Nanobody mutations against a NADAR domain-containing protein

The target is a NADAR domain-containing protein from the Patescibacteria group, possibly a single domain of it: MNNQIGFYEGDFYSLSNFSAHEVVIEGVTYATAEHAYQVLKFSDSAQREKIKGAASAWLAREFGQSKKGRVENFDKIAVIKEIMRAKLLQHEDVRAALIKTGDSIILKNHPGDDGFWGCGADGTGQNVMGKIWMELRNEVAGKI

The starting nanobody, numbered sequentially along the chain rather than by an antibody scheme, is: EVQLVESGGGLVQAGGSLRLSCVASGISFSSDALAWYRQPPGNERDWVATIGRLVTAPADSVKGRFTVSRDNAKNTLYLQMNSLEPEDTATYYCWDSDHKIWGQGTLVTVSS

Co-folded model of the target and the binder:
């Protein structure tokens, strides 16, 4: 039996940063986890407001490609993990979905993925985001 | 030697309050993600509350009653427990997610 679950489509899409789950970080509400991630890349207040107000997670990501006004030495893995933890702790349906994955390997299986955050087109990517979900799954199940 | 040591547990009447402390030695909590877990007698360990780098949240079952906080100058994590119920009876454990270290636990017994 193949114990793998890809979360980009289907019943596990709530694990995607693009799902319509608000996250509250340091008292600020973001429309999606993607908005939060892209905002936190920047120190410039105008850029942060532009991203925060983006009409979609896709637009937030697009606005987040700017190289101007970025935080120095941005620890993207630590930041994305804390945003994912916030989402998990703030949404019962996300917790339920994560626990439902059981002991399966969790994959970020987006077709356009470059292989760092997800598994890549050929499935050999680092799957960092899937690994973070598996760590967080253990935390909320008490299996640490 | 690296240790997390919980204290503040004991016997309390339903409706009462307790404050648990967890003091680290041999490491600094700094900006670590820290959490409280509890294990009721004969049951699995449950998550209680987390204070992370960017977010602080209690589990739904204790929301509004328990508050997690930290004092980095004292290298201490706290759990303020109010409106205690018999179902809160458990051994409470401190966890440092970054260093992956458990405390030894402190027993809380809530009598009706």
């Amino acid at each position: 039996m193949n114990n793998q679950i890809g979360f980009y489509e289907g019943d596990f899409y709530s694990l995607s940063n693009f799902s319509a789950h608000e996250v509250v970080i340091e008292g600020v509400t973001y429309a999606t986890a993607e908005h939060a991630y892209q905002v936190l890349k920047f120190s410039d207040s105008a850029q942060r407001e532009k991203i925060k107000g983006a009409a979609s997670a896709w637009l937030a990501r697009e606005f987040g490609q700017s190289k101007k006004g970025r935080v120095e030495n941005f620890d993207k893995i630590a930041v994305i993990k804390e945003i994912m933890r916030a989402k998990l702790l703030q949404h019962e349906d996300v917790r339920a979905a994560l626990i439902k994955t059981g002991d399966s390997i969790i994959l970020k299986n987006h077709p356009g993925d470059d292989g760092f955050w997800g598994c890549g087109a050929d499935g050999t990517g680092q799957n960092v985001m899937g690994k973070i979900w598996m760590e967080l799954r253990n935390e909320v199940a008490g299996k640490i | 030697e690296v240790q997390l040591v919980e204290s503040g547990g004991g016997l309390v009447q339903a409706g009462g309050s307790l404050r648990l402390s967890c003091v680290a030695s041999g490491i600094s909590f700094s900006s670590d993600a820290l959490a409280w877990y509890r294990q009721p007698p004969g049951n699995e360990r449950d998550w209680v509350a987390t204070i992370g780098r960017l977010v602080t949240a209690p589990a739904d079952s204790v929301k509004g009653r328990f508050t997690v906080s930290r004092d980095n100058a004292k290298n201490t994590l706290y759990l303020q427990m109010n409106s205690l119920e018999p179902e809160d009876t458990a051994t409470y454990y401190c966890w440092d997610s970054d260093h992956k270290i458990w405390g030894q636990g402190t027993l809380v017994t809530v009598s009706s």

All structures and binding outcomes here are computational predictions, and none has been measured.

1. The first candidate changes W to P at position 95, in the nanobody's CDR3, and is predicted to be deleterious relative to the starting design, which serves as the template. Neither sequence settles into a reliable pose on the target, so contacts cannot explain the difference. In general, proline removes a backbone hydrogen-bond donor and offers far less packing surface than tryptophan.

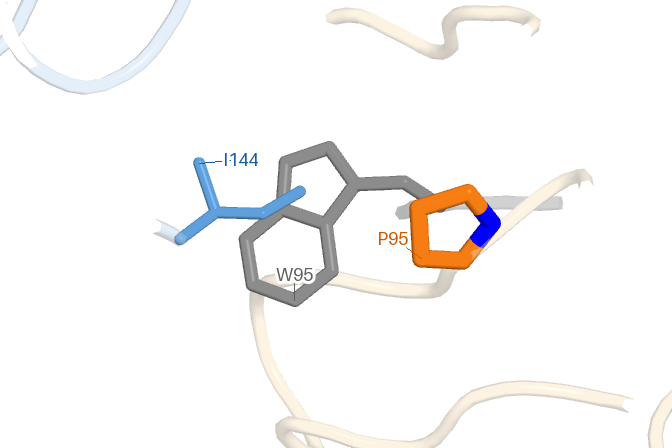
W to P at position 95 is shown with target I144, the old side chain in gray, the new one in orange and the target's residues in blue. Throughout, dashed lines are the polar contacts of just the one model drawn; only those that persist from model to model count as bonds in the text.

2. Two CDR2 mutations come together, T to I at position 50 and A to D at position 57, and the pair is computed to be unfavorable. One replaces a hydroxyl with hydrocarbon, and the other adds a negative charge. The placement remains uncertain, and neither mutation can be singled out as the cause.

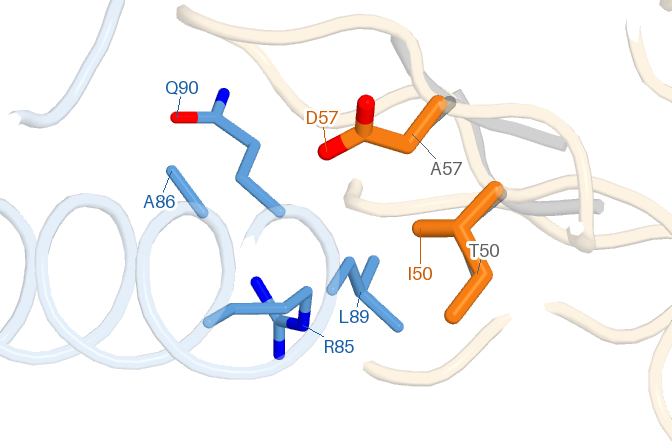
T to I at position 50 and A to D at position 57 are shown with target R85, A86, L89 and Q90.

3. Changing G to E at position 52, in CDR2, is predicted to be harmful. Glutamate puts bulk and charge where there was no side chain, and it restricts the backbone. Any of these could matter, but there is no dependable pose in which to check.

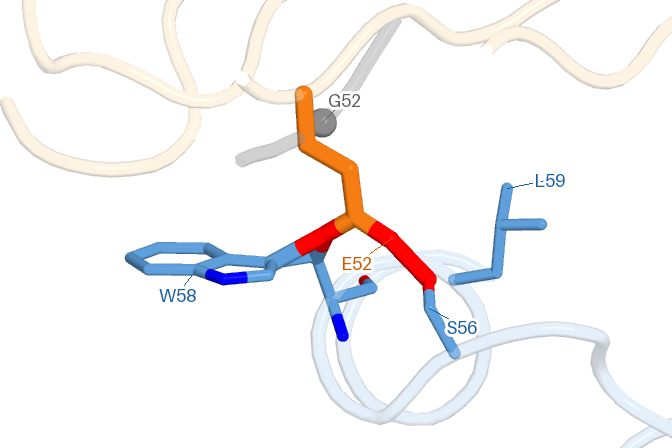
G to E at position 52 is shown with target S56, W58 and L59, with the old binder laid onto the new pose.

4. This candidate combines A to W at position 33, in CDR1, with R to T at position 53, in CDR2. The result is computed to be unfavorable. A large ring arrives and a long, positive side chain leaves, but the binding mode is still unresolved and their effects cannot be separated.

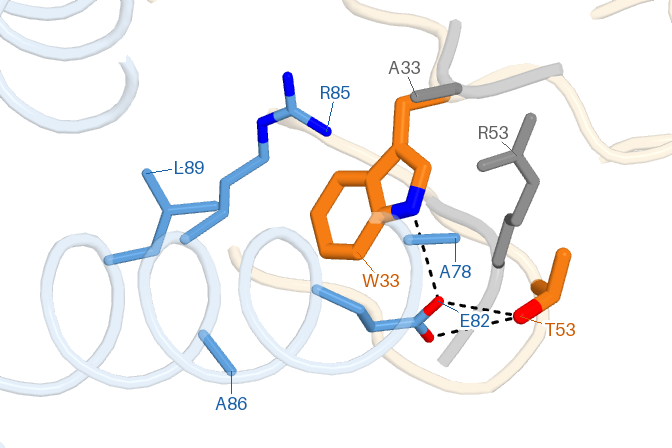
A to W at position 33 and R to T at position 53 are shown with target A78, E82, R85, A86 and L89.

5. The CDR1 mutation S to G at position 31 is predicted to be neutral. Dropping this small polar side chain leaves the pose as uncertain as before, and the template keeps its serine.

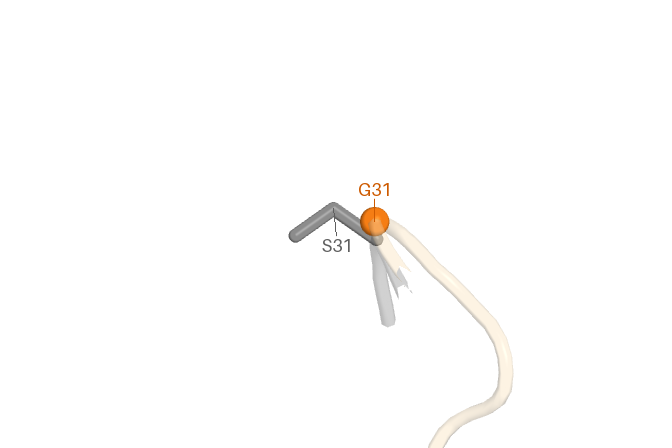
S to G at position 31 is shown, with no target residue close enough to be drawn.

6. With L to V at position 54, in CDR2, the candidate is computed to be unfavorable. Valine is still hydrophobic, but it is shorter and branches nearer the backbone. Reduced reach is a possible cause, although no trustworthy contacts are available to support that reading.

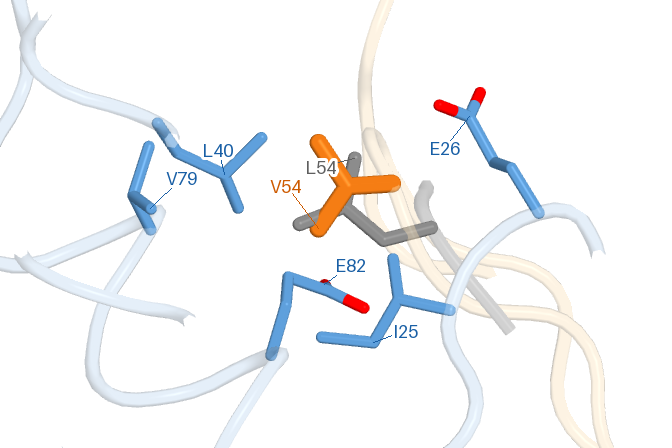
L to V at position 54 is shown with target I25, E26, L40, V79 and E82.

7. Next come L to R at position 54 and V to L at position 55, which together are predicted to be deleterious. CDR2 trades a hydrophobic side chain for a charged one and lengthens its neighbor. The nanobody again finds no clear placement, so the cause stays open.

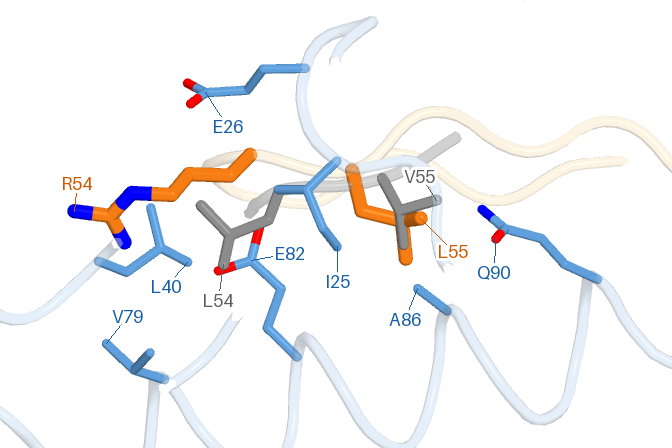
L to R at position 54 and V to L at position 55 are shown with target I25, E26, L40, V79, E82, A86 and Q90.

8. Pairing F to I at position 29, in CDR1, with S to A at position 97, in CDR3, is predicted to be harmful. The nanobody gives up an aromatic ring and a hydroxyl, but without a credible interface the outcome cannot be traced to either. The starting design remains the template.

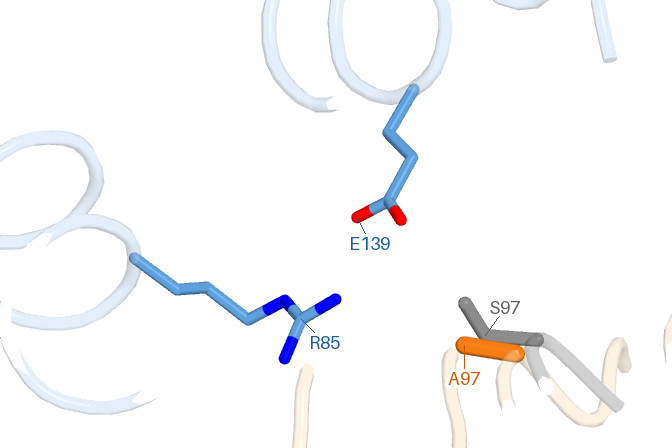
S to A at position 97 is shown with target R85 and E139.

9. The mutations L to V at position 34, in CDR1, and L to F at position 54, in CDR2, are together predicted to be strongly beneficial. A well-defined pose now appears. Binder F54 rests against target I25, L40, E82 and I83, while binder V34 makes no consistent contact with the target. A broad, rigid ring plausibly suits this largely hydrophobic patch, where a strand meets helices. This candidate alone cannot divide the credit, since V34 might act through the nanobody's own fold. Both mutations enter the template.

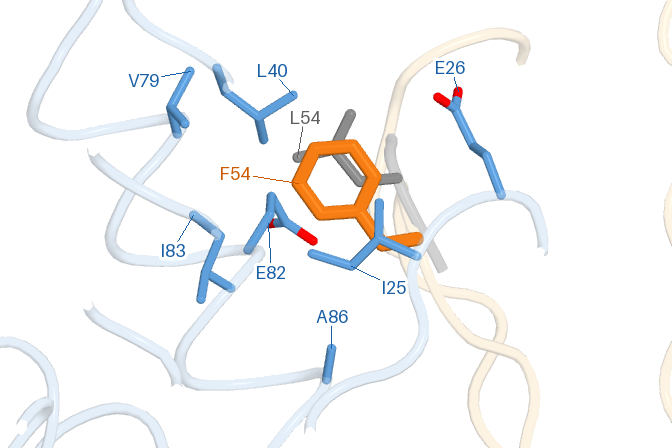
L to F at position 54 is shown with target I25, E26, L40, V79, E82, I83 and A86.

10. In CDR2, G to S at position 52 together with A to F at position 57 is computed to be highly unfavorable. Binder S52 only grazes target E82 and R85, as glycine did, and binder F57 keeps alanine's contact with target L89 while reaching Q90. Elsewhere, the backbone of binder R53 loses its hydrogen bond to target E82, binder V55 leaves target Q90, and binder S97 loses its hydrogen bond to target E139. Binder D32 also comes near the like-charged target E82. The added bulk may displace the loops, though which mutation is responsible is unknown.

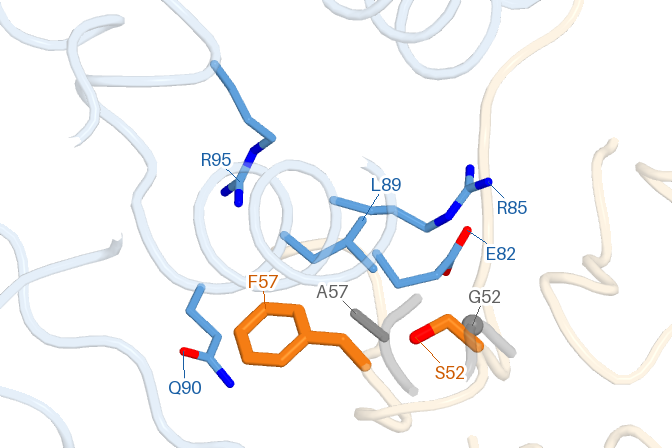
G to S at position 52 and A to F at position 57 are shown with target E82, R85, L89, Q90 and R95.

11. The mutation A to T at position 33, in CDR1, is predicted to be helpful. Alanine only brushed target E82 and R85, whereas threonine packs against R85 and hydrogen-bonds to it. A compact side chain with both a hydroxyl and a methyl group seems well matched to arginine's polar tip and aliphatic stem. Binder S97 loses its hydrogen bond to target E139, but a potentially repulsive approach of binder D98 to target E82 also disappears. T33 joins the template.

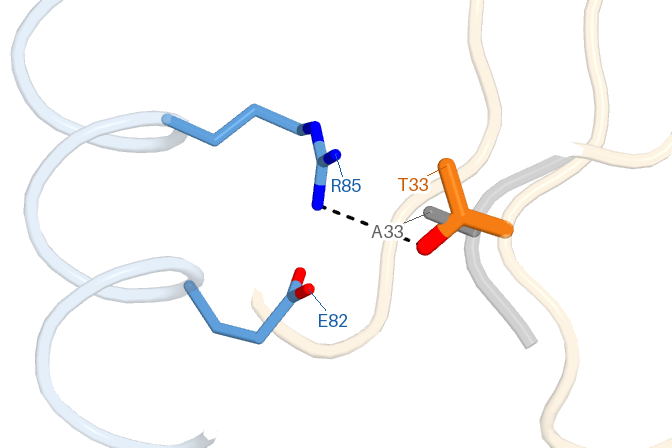
A to T at position 33 is shown with target E82 and R85.

12. Replacing F with N at position 54 is predicted to be severely deleterious. In the template, the ring touches target I25, E26, L40, E82 and I83. Asparagine keeps I25 and hydrogen-bonds to the E26 backbone but gives up the rest. Binder T33 also loses its hydrogen bond to target R85, and binder V55 comes away from target R85 and A86. New framework contacts form, with binder W47 against target R95 and a salt bridge from binder K63 to target E92. Apparently these gains cannot make up for the lost packing around CDR2.

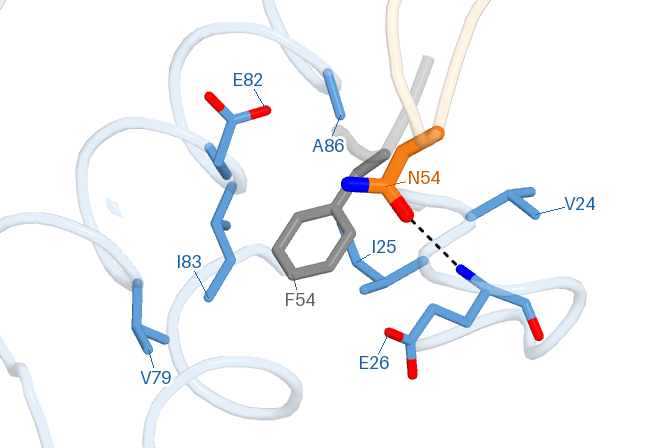
F to N at position 54 is shown with target V24, I25, E26, V79, E82, I83 and A86.

13. This candidate makes T to A at position 33 and A to V at position 57, and is computed to be highly unfavorable. Binder A33 still lies against target R85 but cannot form threonine's hydrogen bond. Binder V57 touches target L89 just as alanine did, and binder V55 loses its contact with target R85. Candidate 11 suggests that removing threonine accounts for part of the loss. Valine may add crowding, but it is not tested alone.

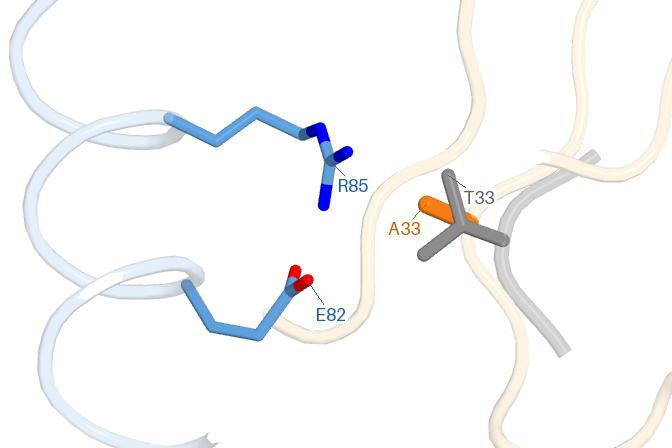
T to A at position 33 is shown with target E82 and R85.

14. For G to A at position 52, the outcome is predicted to be beneficial. Glycine sat at the edge of contact with target E82, and alanine lightly touches both E82 and R85, a difference too small to explain the gain clearly. A methyl group might fill a little space or steady CDR2 without the polarity of the glutamate and serine tried earlier. A52 is carried into the template.

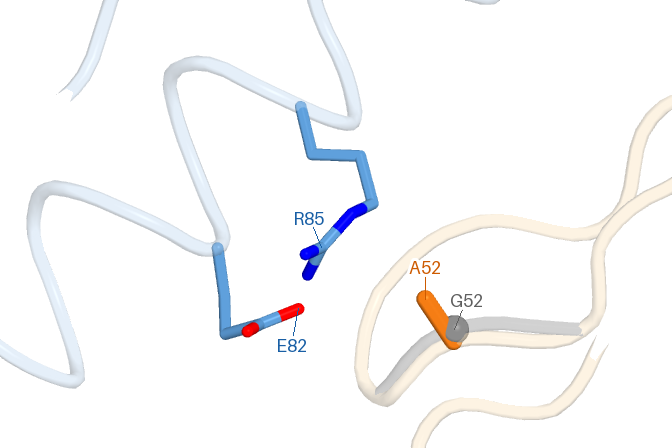
G to A at position 52 is shown with target E82 and R85.

15. The mutation F to L at position 54 is predicted to be very harmful. Leucine retains target I25 and E82 but loses the ring's contacts with E26, L40 and I83, so hydrophobicity alone seems insufficient. Because this restores the original residue while keeping binder V34, it isolates phenylalanine as a major contributor and suggests that it drove much of the gain in candidate 9.

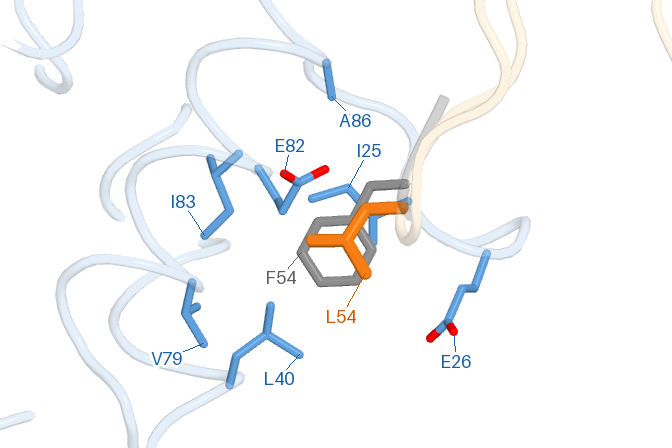
F to L at position 54 is shown with target I25, E26, L40, V79, E82, I83 and A86.

16. A candidate with F to V at position 54 is computed to be strongly unfavorable. Valine reaches only target I25 and E26, giving up L40, E82 and I83. Binder V55 separates from target R85, while binder W47 gains contact with target R95. Like asparagine and leucine, valine misses target L40 and I83, which suggests that spanning the whole patch is what matters.

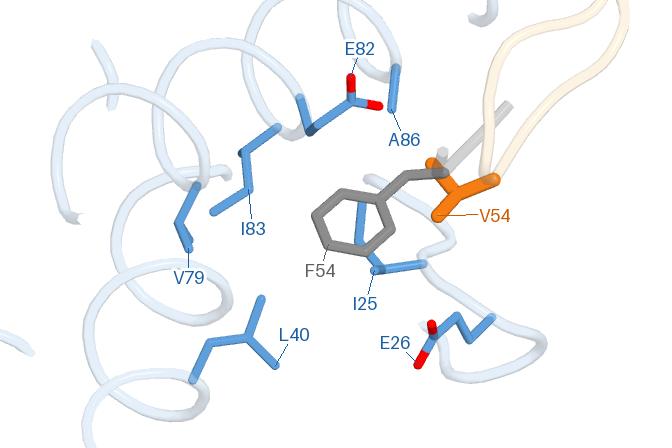
F to V at position 54 is shown with target I25, E26, L40, V79, E82, I83 and A86.

17. Changing V to I at position 55, in CDR2, is predicted to be harmless, with no clear gain. Isoleucine preserves valine's packing on target R85, A86 and L89 and extends to Q90, while binder T50 loses contact with target L89. The gain and loss may roughly cancel, and this helix face appears to accept either branched side chain. The template keeps V55.

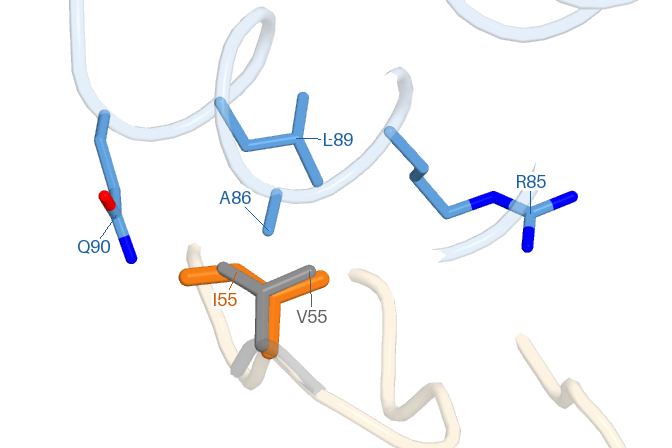
V to I at position 55 is shown with target R85, A86, L89 and Q90.

18. The CDR2 mutation R to F at position 53 is predicted to be highly deleterious. Both side chains pack against target E82, so the contacts do not account for the drop. Arginine's positive charge may suit this acidic neighborhood better than a nonpolar ring, although no salt bridge is seen. The template keeps R53.

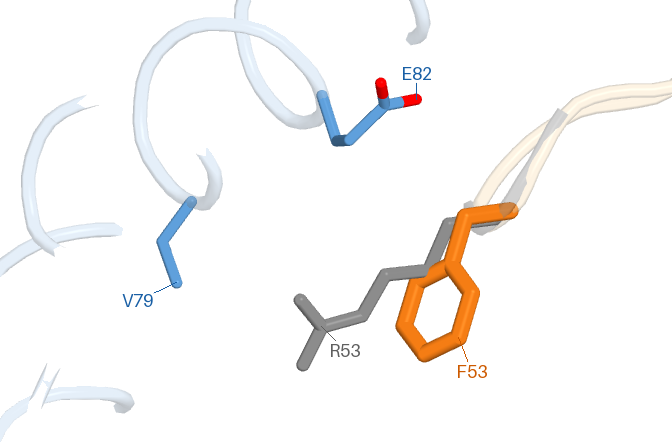
R to F at position 53 is shown with target V79 and E82.

The best design overall is candidate 14, which carries A to T at position 33, L to V at position 34, G to A at position 52 and L to F at position 54. It is predicted to bind far better than the starting design, with a confidently modelled interface, and its sequence is: EVQLVESGGGLVQAGGSLRLSCVASGISFSSDTVAWYRQPPGNERDWVATIARFVTAPADSVKGRFTVSRDNAKNTLYLQMNSLEPEDTATYYCWDSDHKIWGQGTLVTVSS

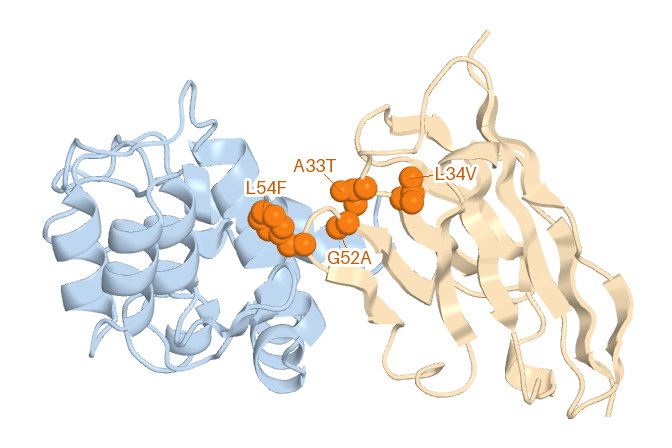
The whole final complex is shown with the target in pale blue, the binder in pale orange and the side chains that differ from the start as orange spheres.

The predictions favor a binder that holds this target mainly through CDR2. The clearest preference is for an aromatic ring at binder position 54, where phenylalanine covers target I25, E26, L40, E82 and I83. Beside it, binder R53 lies on target E82, and a branched hydrophobic residue at position 55, valine or isoleucine, covers target R85, A86 and L89. Binder T50 and A57 also touch target L89. Near target E82 and R85, compact side chains are favored: alanine at binder position 52 and threonine at position 33, although threonine's hydrogen bond to R85 is not among the firm contacts of the final model. Any contribution from binder V34 remains unknown.

The framework and CDR3 complete the modelled interface. Binder Y37 packs on target E139, G142 and I144 and hydrogen-bonds to the E139 backbone. Binder R45 hydrogen-bonds to the backbone of target I144, a residue that binder W95 and W102 also pack against. Binder W47 covers target L89 and V140, and binder D60 forms a salt bridge with target R95 despite lying near the like-charged E92. These contacts argue for keeping the aromatic and polar groups involved, though the framework positions are untested.

The predictions disfavor smaller or polar side chains at binder position 54 and phenylalanine in place of R53. More tentatively, they disfavor proline at 95 and glutamate at 52, both tried without a reliable pose, and anything larger than alanine at 57, which is only ever changed alongside another mutation.